Scientist: The target is a HEAT repeat domain-containing protein from Chloroflexota.

Target sequence: MLAFGYNIIVKLLAYLFHLKEYIVGVNQKLLEYHIGRLKDKRVEVRLQSIQELVLLNDIGALDALRDVFTNDSDVEVRKAAQEAGRVIFKNQASNSTG

Starting minibinder: SKKEYRKELPRFLKLYRGFQKFMKGQGKLQRKLLNLVVRAKRNGQDDLAEELYKDVLIFIKNPKKFYREVMKDFKKDFKGIDKLKDED

Colleague: Every structure and every effect on binding discussed here is predicted by computation rather than measured.

Scientist: The first candidate mutates glutamine 45 to leucine, in the loop between the binder's helices. How does it fare?

Colleague: It is predicted to bind far worse than the start. Leucine still touches the target's Tyr33 but cannot keep glutamine's hydrogen bond to the target's Gln48. The binder's Asp47 also loses Tyr33, and its Asp55 loses a salt bridge to the target's Lys29. New contacts elsewhere apparently don't compensate.

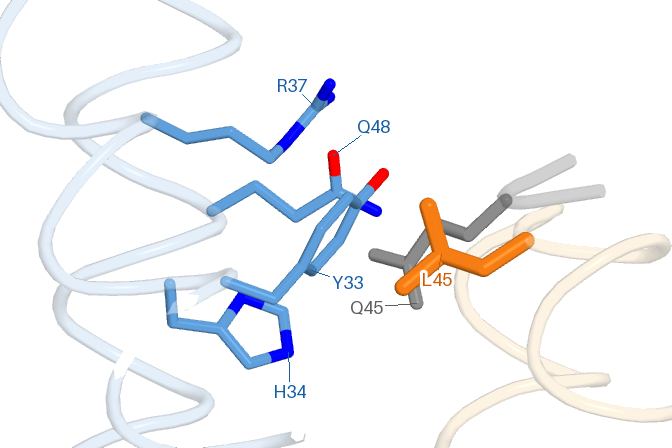
Glutamine 45 to leucine, with the old side chain gray, the new one orange, and the target's Tyr33, His34, Arg37 and Gln48 blue. Each close-up shows one of several predicted models, with close polar atoms joined by dashes; the discussion ignores those that don't recur across predictions.

Scientist: What about aspartate 73 to alanine, in the binder's second helix?

Colleague: That comes out far behind in the prediction. Asp73 rests against the target's Ile8 and forms a salt bridge with its Lys11. Alanine has no charge to offer, and the binder can no longer be placed reliably.

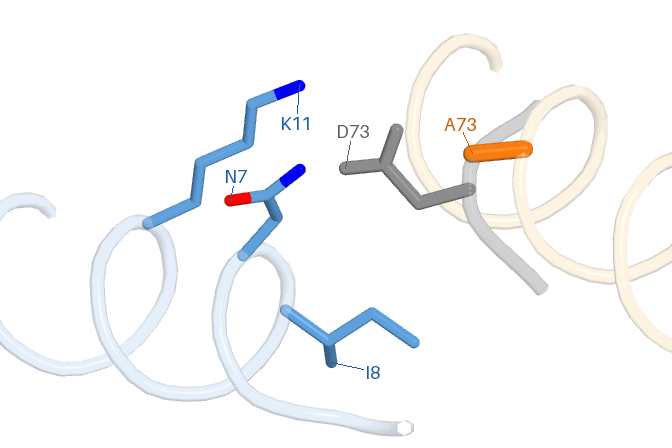
Aspartate 73 to alanine, overlaid on the earlier pose, with the target's Asn7, Ile8 and Lys11.

Scientist: And arginine 39 to tyrosine, in the first helix?

Colleague: It is predicted to bind much worse. The binder's Arg39 pairs with the target's Glu52, a salt bridge that neutral tyrosine cannot make. The modelled complex is too uncertain to show what the ring does instead.

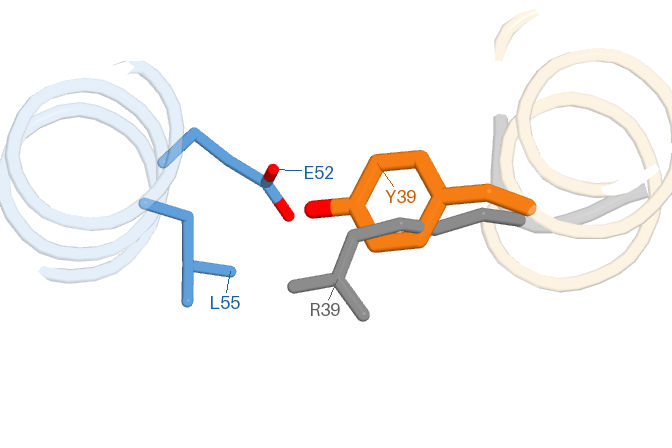
Arginine 39 to tyrosine, overlaid on the earlier pose, with the target's Glu52 and Leu55.

Scientist: How does aspartate 55 to alanine do, in the second helix?

Colleague: This candidate comes out well behind in the prediction. Asp55 lies against the target's Tyr22 and Val26, makes a backbone hydrogen bond to Tyr22, and pairs with Lys29. No dependable arrangement emerges with alanine, probably because it lacks both the charge and the reach.

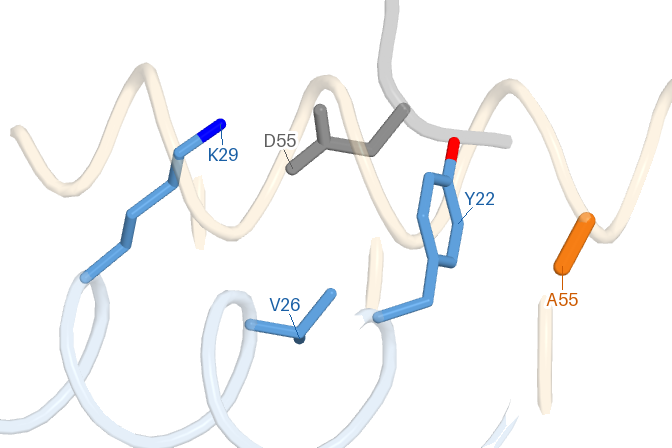
Aspartate 55 to alanine, overlaid on the earlier pose, with the target's Tyr22, Val26 and Lys29.

Scientist: Suppose we change leucine 48 to valine, early in that helix.

Colleague: The binder is then predicted to bind far worse, and its position becomes unclear. Leu48 nestles against the target's Leu30 and Tyr33. Valine is also hydrophobic, but it is shorter and branches nearer the backbone, so it may fit that surface poorly.

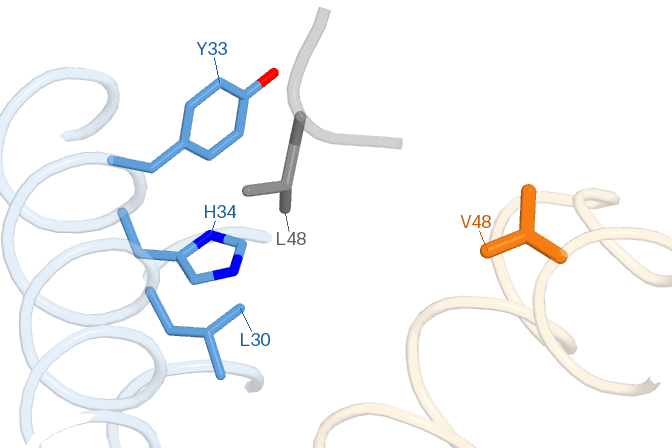
Leucine 48 to valine, overlaid on the earlier pose, with the target's Leu30, Tyr33 and His34.

Scientist: Back in the loop, what does glutamine 45 to aspartate do?

Colleague: It comes out behind in the prediction. Aspartate touches the target's Tyr33 and hydrogen-bonds to it, but the bond to the target's Gln48 goes. As with leucine here, the binder's Asp47 loses its hold on Tyr33, suggesting that glutamine helps position this neighbor.

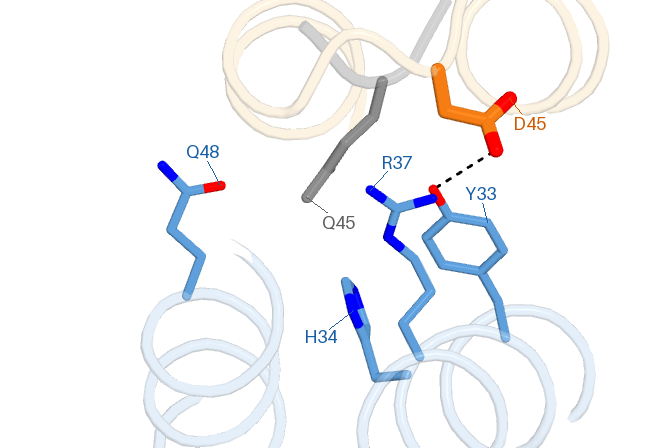
Glutamine 45 to aspartate, with the target's Tyr33, His34, Arg37 and Gln48.

Scientist: What happens with leucine 52 to phenylalanine, in the second helix?

Colleague: It is predicted to bind far worse. The binder's Leu52 meets the target's Leu30, and a rigid aromatic ring may be too bulky there. That is a guess, since the variant's placement is unreliable.

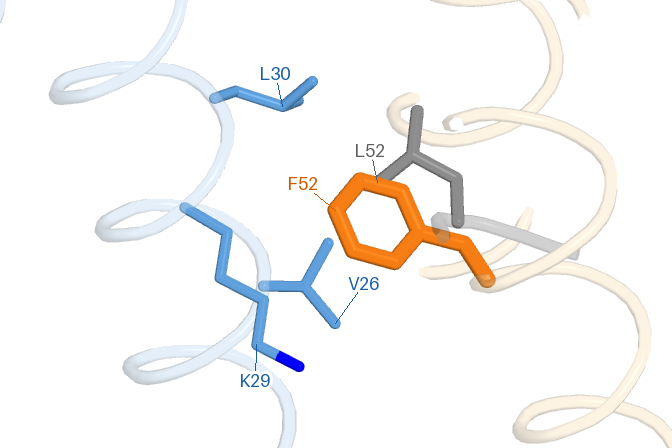
Leucine 52 to phenylalanine, with the target's Val26, Lys29 and Leu30.

Scientist: And aspartate 47 to glutamate, just after the loop?

Colleague: That comes out a long way behind in the prediction, with no trustworthy complex. Asp47 lies against the target's Tyr33 and hydrogen-bonds to it. Glutamate keeps the charge, so its extra carbon may put the acid group in the wrong place.

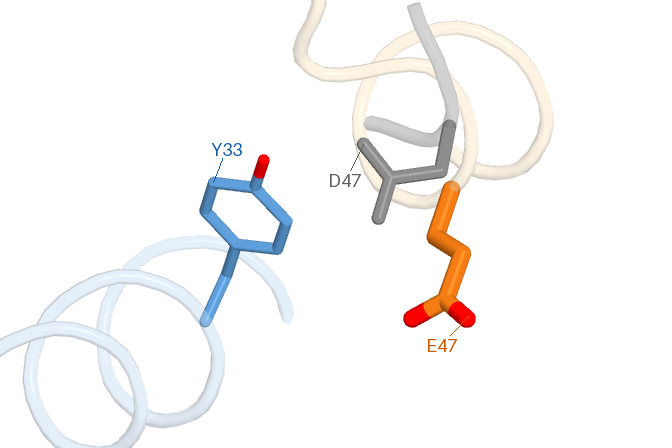
Aspartate 47 to glutamate, overlaid on the earlier pose, with the target's Tyr33.

Scientist: How about aspartate 73 to arginine?

Colleague: It is predicted to bind far worse, and how it would sit is unresolved. A positive charge replaces the acid that pairs with the target's Lys11. Repulsion could contribute, but alanine also fares badly, so losing the acid may be enough.

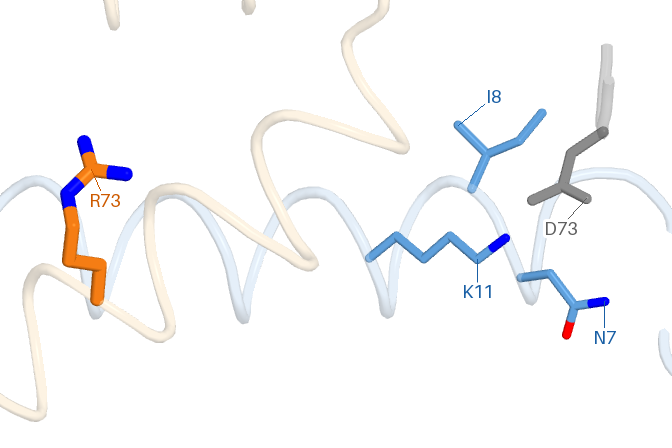
Aspartate 73 to arginine, overlaid on the earlier pose, with the target's Asn7, Ile8 and Lys11.

Scientist: What does arginine 39 to glutamate give?

Colleague: A candidate that comes out far behind in the prediction, with no settled position. An acid now replaces the partner of the target's acidic Glu52. Together with the tyrosine result, this suggests the site wants a positive charge.

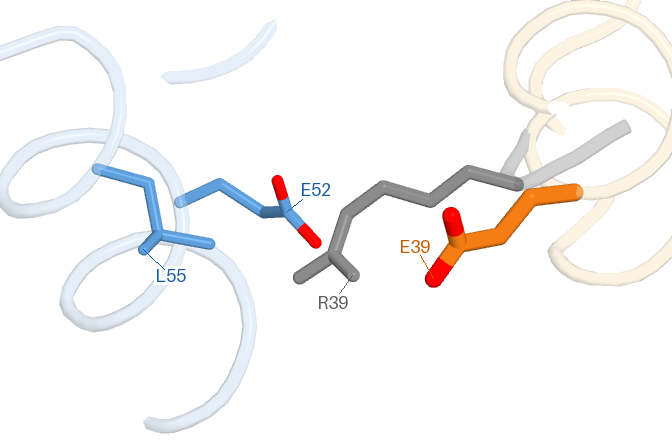
Arginine 39 to glutamate, overlaid on the earlier pose, with the target's Glu52 and Leu55.

Scientist: Now take isoleucine 58 to leucine, in the second helix.

Colleague: It is predicted to bind much worse. Ile58 leans on the target's Tyr22, and leucine differs only in where it branches. Shape may matter, but the variant's placement is uncertain, and the contacts don't explain so large a drop.

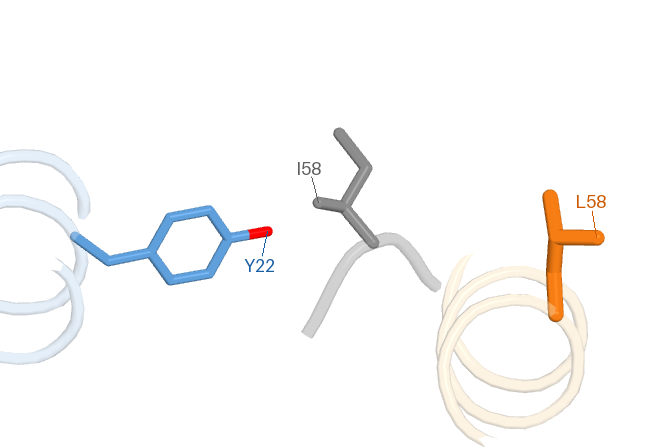
Isoleucine 58 to leucine, overlaid on the earlier pose, with the target's Tyr22.

Scientist: And glutamate 51 to lysine, in the same helix?

Colleague: It comes out far behind in the prediction, so the start remains the running best. Glu51 shares the target's Lys29 with the binder's Asp55. Lysine would turn that attraction into repulsion, which may be why no convincing complex emerges.

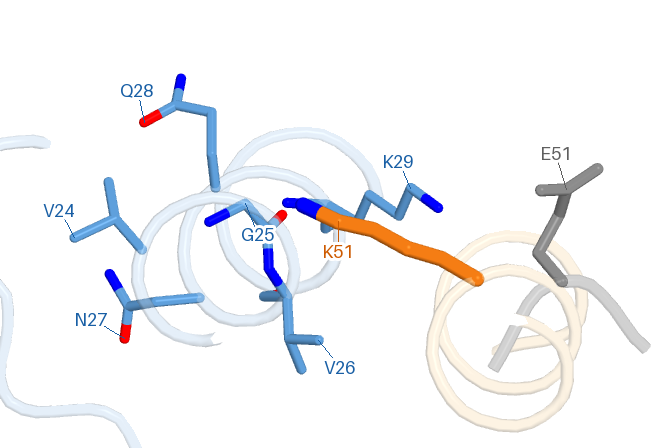
Glutamate 51 to lysine, overlaid on the earlier pose, with the target's stretch from Val24 to Lys29.

Scientist: Further along that helix, what about phenylalanine 66 to leucine?

Colleague: This candidate is predicted to bind better and becomes the running best. Phe66 contacts the target's Lys11, Leu12 and Tyr15, whereas leucine keeps only Tyr15. The contacts alone don't explain the gain, though a smaller hydrophobic side chain might let the helices settle together more comfortably.

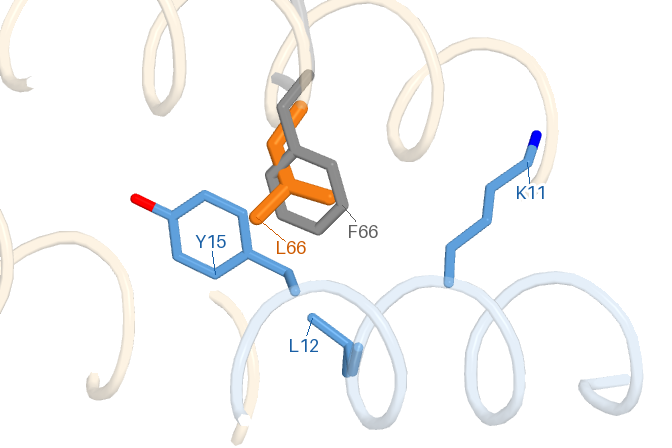
Phenylalanine 66 to leucine, with the target's Lys11, Leu12 and Tyr15.

Scientist: With Leu66 carried forward, how does glutamine 45 to leucine fare?

Colleague: It comes out behind the running best in the prediction. In this background, both glutamine and leucine touch just the target's Tyr33. Yet the binder's Asp47 again loses Tyr33, as does its Leu48, despite new contacts along the first helix. Glutamine's value seems to lie in supporting those neighbors.

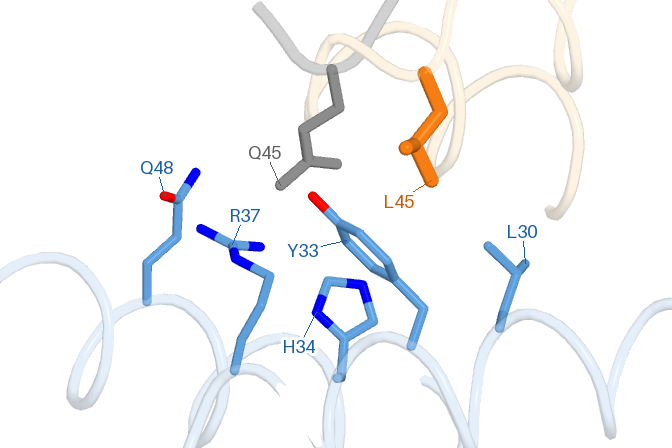
Glutamine 45 to leucine, with the target's Leu30, Tyr33, His34, Arg37 and Gln48.

Scientist: What about leucine 48 to methionine?

Colleague: It is predicted to bind far worse, with its placement in doubt. Methionine is longer and more flexible than the leucine resting on the target's Leu30 and Tyr33. Since valine also does poorly, this spot appears to need leucine's particular shape.

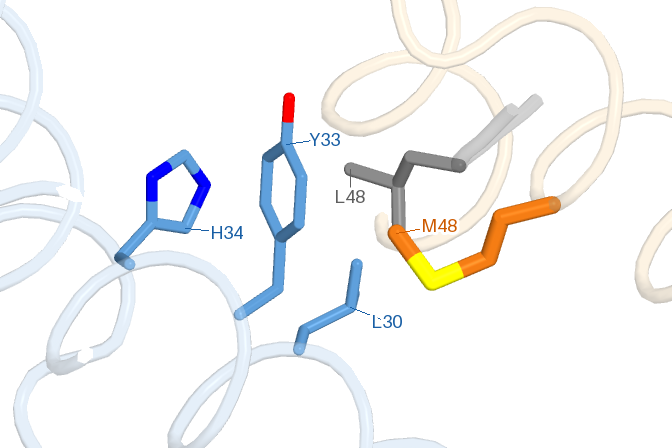
Leucine 48 to methionine, with the target's Leu30, Tyr33 and His34.

Scientist: And proline 63 to valine, in the second helix?

Colleague: That comes out ahead in the prediction, making Val63 with Leu66 the running best. Either side chain only grazes the target's Tyr15, so the benefit is probably indirect, perhaps through a change in the local backbone. Elsewhere, the binder's Leu33 reaches the target's Tyr22, Glu51 regains its salt bridge to the target's Lys29, and Asp73 lies closer against the target's Lys11. The binder's Leu15 and Val70 lose touch with the target's Ile9 and Lys11, respectively.

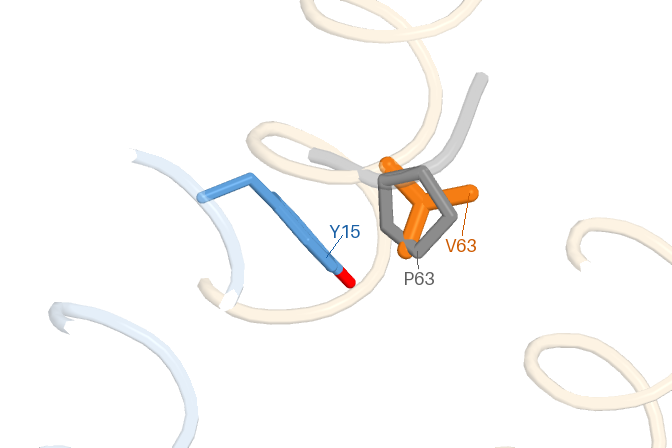
Proline 63 to valine, with the target's Tyr15.

Scientist: Building on that, what does phenylalanine 22 to methionine do in the first helix?

Colleague: It is predicted to bind about as well, so the running best keeps Phe22. Methionine covers the same target residues, Leu12, Tyr15 and Leu16, with minor changes elsewhere. This patch seems to need hydrophobic bulk more than an aromatic ring.

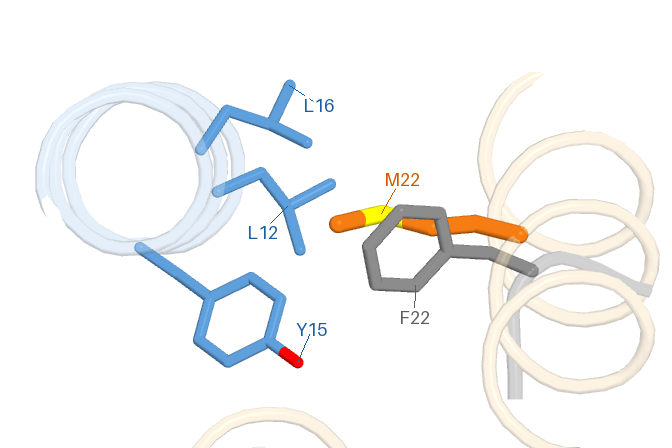
Phenylalanine 22 to methionine, with the target's Leu12, Tyr15 and Leu16.

Scientist: How does aspartate 55 to glutamate compare?

Colleague: It comes out roughly level in the prediction, and Asp55 stays. Glutamate preserves the interactions with the target's Tyr22, Val26 and Lys29 and lies more closely along Lys29, while the binder's Asn43 eases away from the target's Gln48. Given the alanine result, the acid appears to matter more than its exact length.

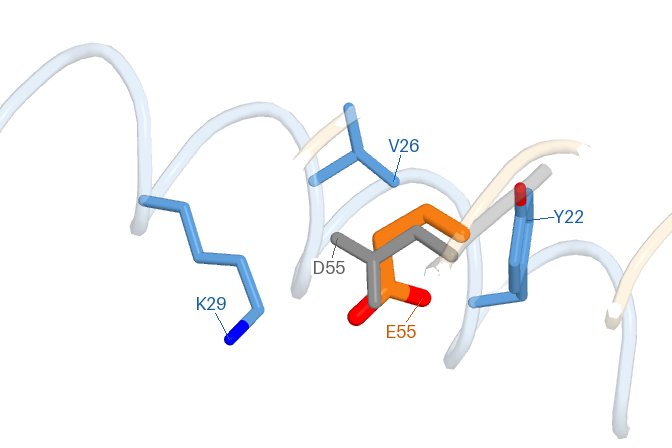
Aspartate 55 to glutamate, with the target's Tyr22, Val26 and Lys29.

Scientist: And aspartate 73 to serine?

Colleague: It is predicted to bind far worse. Serine gives up the target's Ile8 and Lys11 and hydrogen-bonds to the backbone of its Gly5 instead. The whole binder shifts, with its Phe22 moving from the target's Leu12 to Leu13 and its Glu8 leaving the target's Phe4. As with alanine and arginine, the likely cause is losing the salt bridge that helps hold the helices in register.

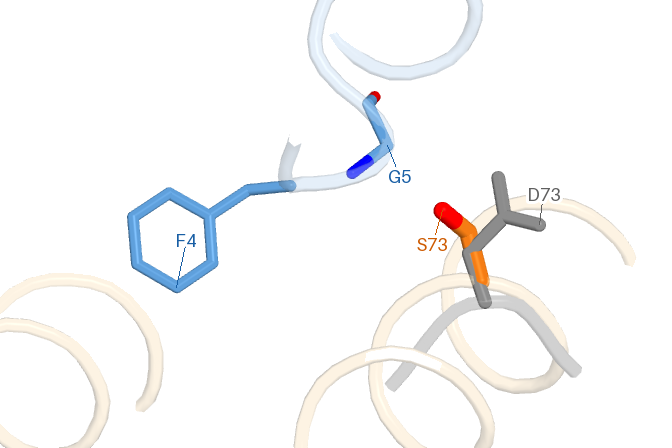
Aspartate 73 to serine, with the old binder overlaid on the new pose and the target's Phe4 and Gly5.

Scientist: Which design is best overall?

Colleague: The one combining phenylalanine 66 to leucine with proline 63 to valine. It is predicted to bind far better than the start, and its interface is modelled with confidence.

Its sequence is: SKKEYRKELPRFLKLYRGFQKFMKGQGKLQRKLLNLVVRAKRNGQDDLAEELYKDVLIFIKNVKKLYREVMKDFKKDFKGIDKLKDED

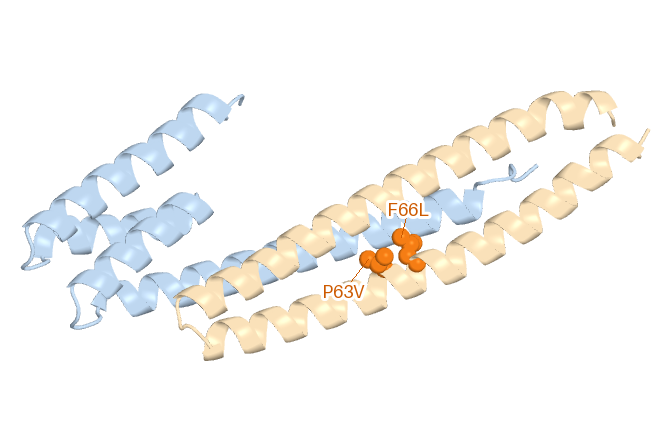
The final complex, with the target pale blue, the binder pale orange, and side chains that differ from the start as orange spheres.

Scientist: So what does this target want from a binder?

Colleague: The predictions favor a closely fitted hydrophobic surface flanked by matched charges. On the binder, that means Leu48 and Leu52 against the target's Leu30, and phenylalanine or methionine at 22 over the target's Leu12, Tyr15 and Leu16. They also favor leucine at 66, valine at 63 and isoleucine at 58.

For charges, they favor binder Asp73 opposite target Lys11, binder Arg39 opposite target Glu52, and binder Glu51 plus either acid at 55 opposite target Lys29. Around the target's Tyr33, the binder's Gln45 and Asp47 are best kept. Avoid removing or reversing those charges, and treat even conservative mutations at binder positions 47, 48, 52 and 58 with caution, since each one tried is predicted to bind far worse.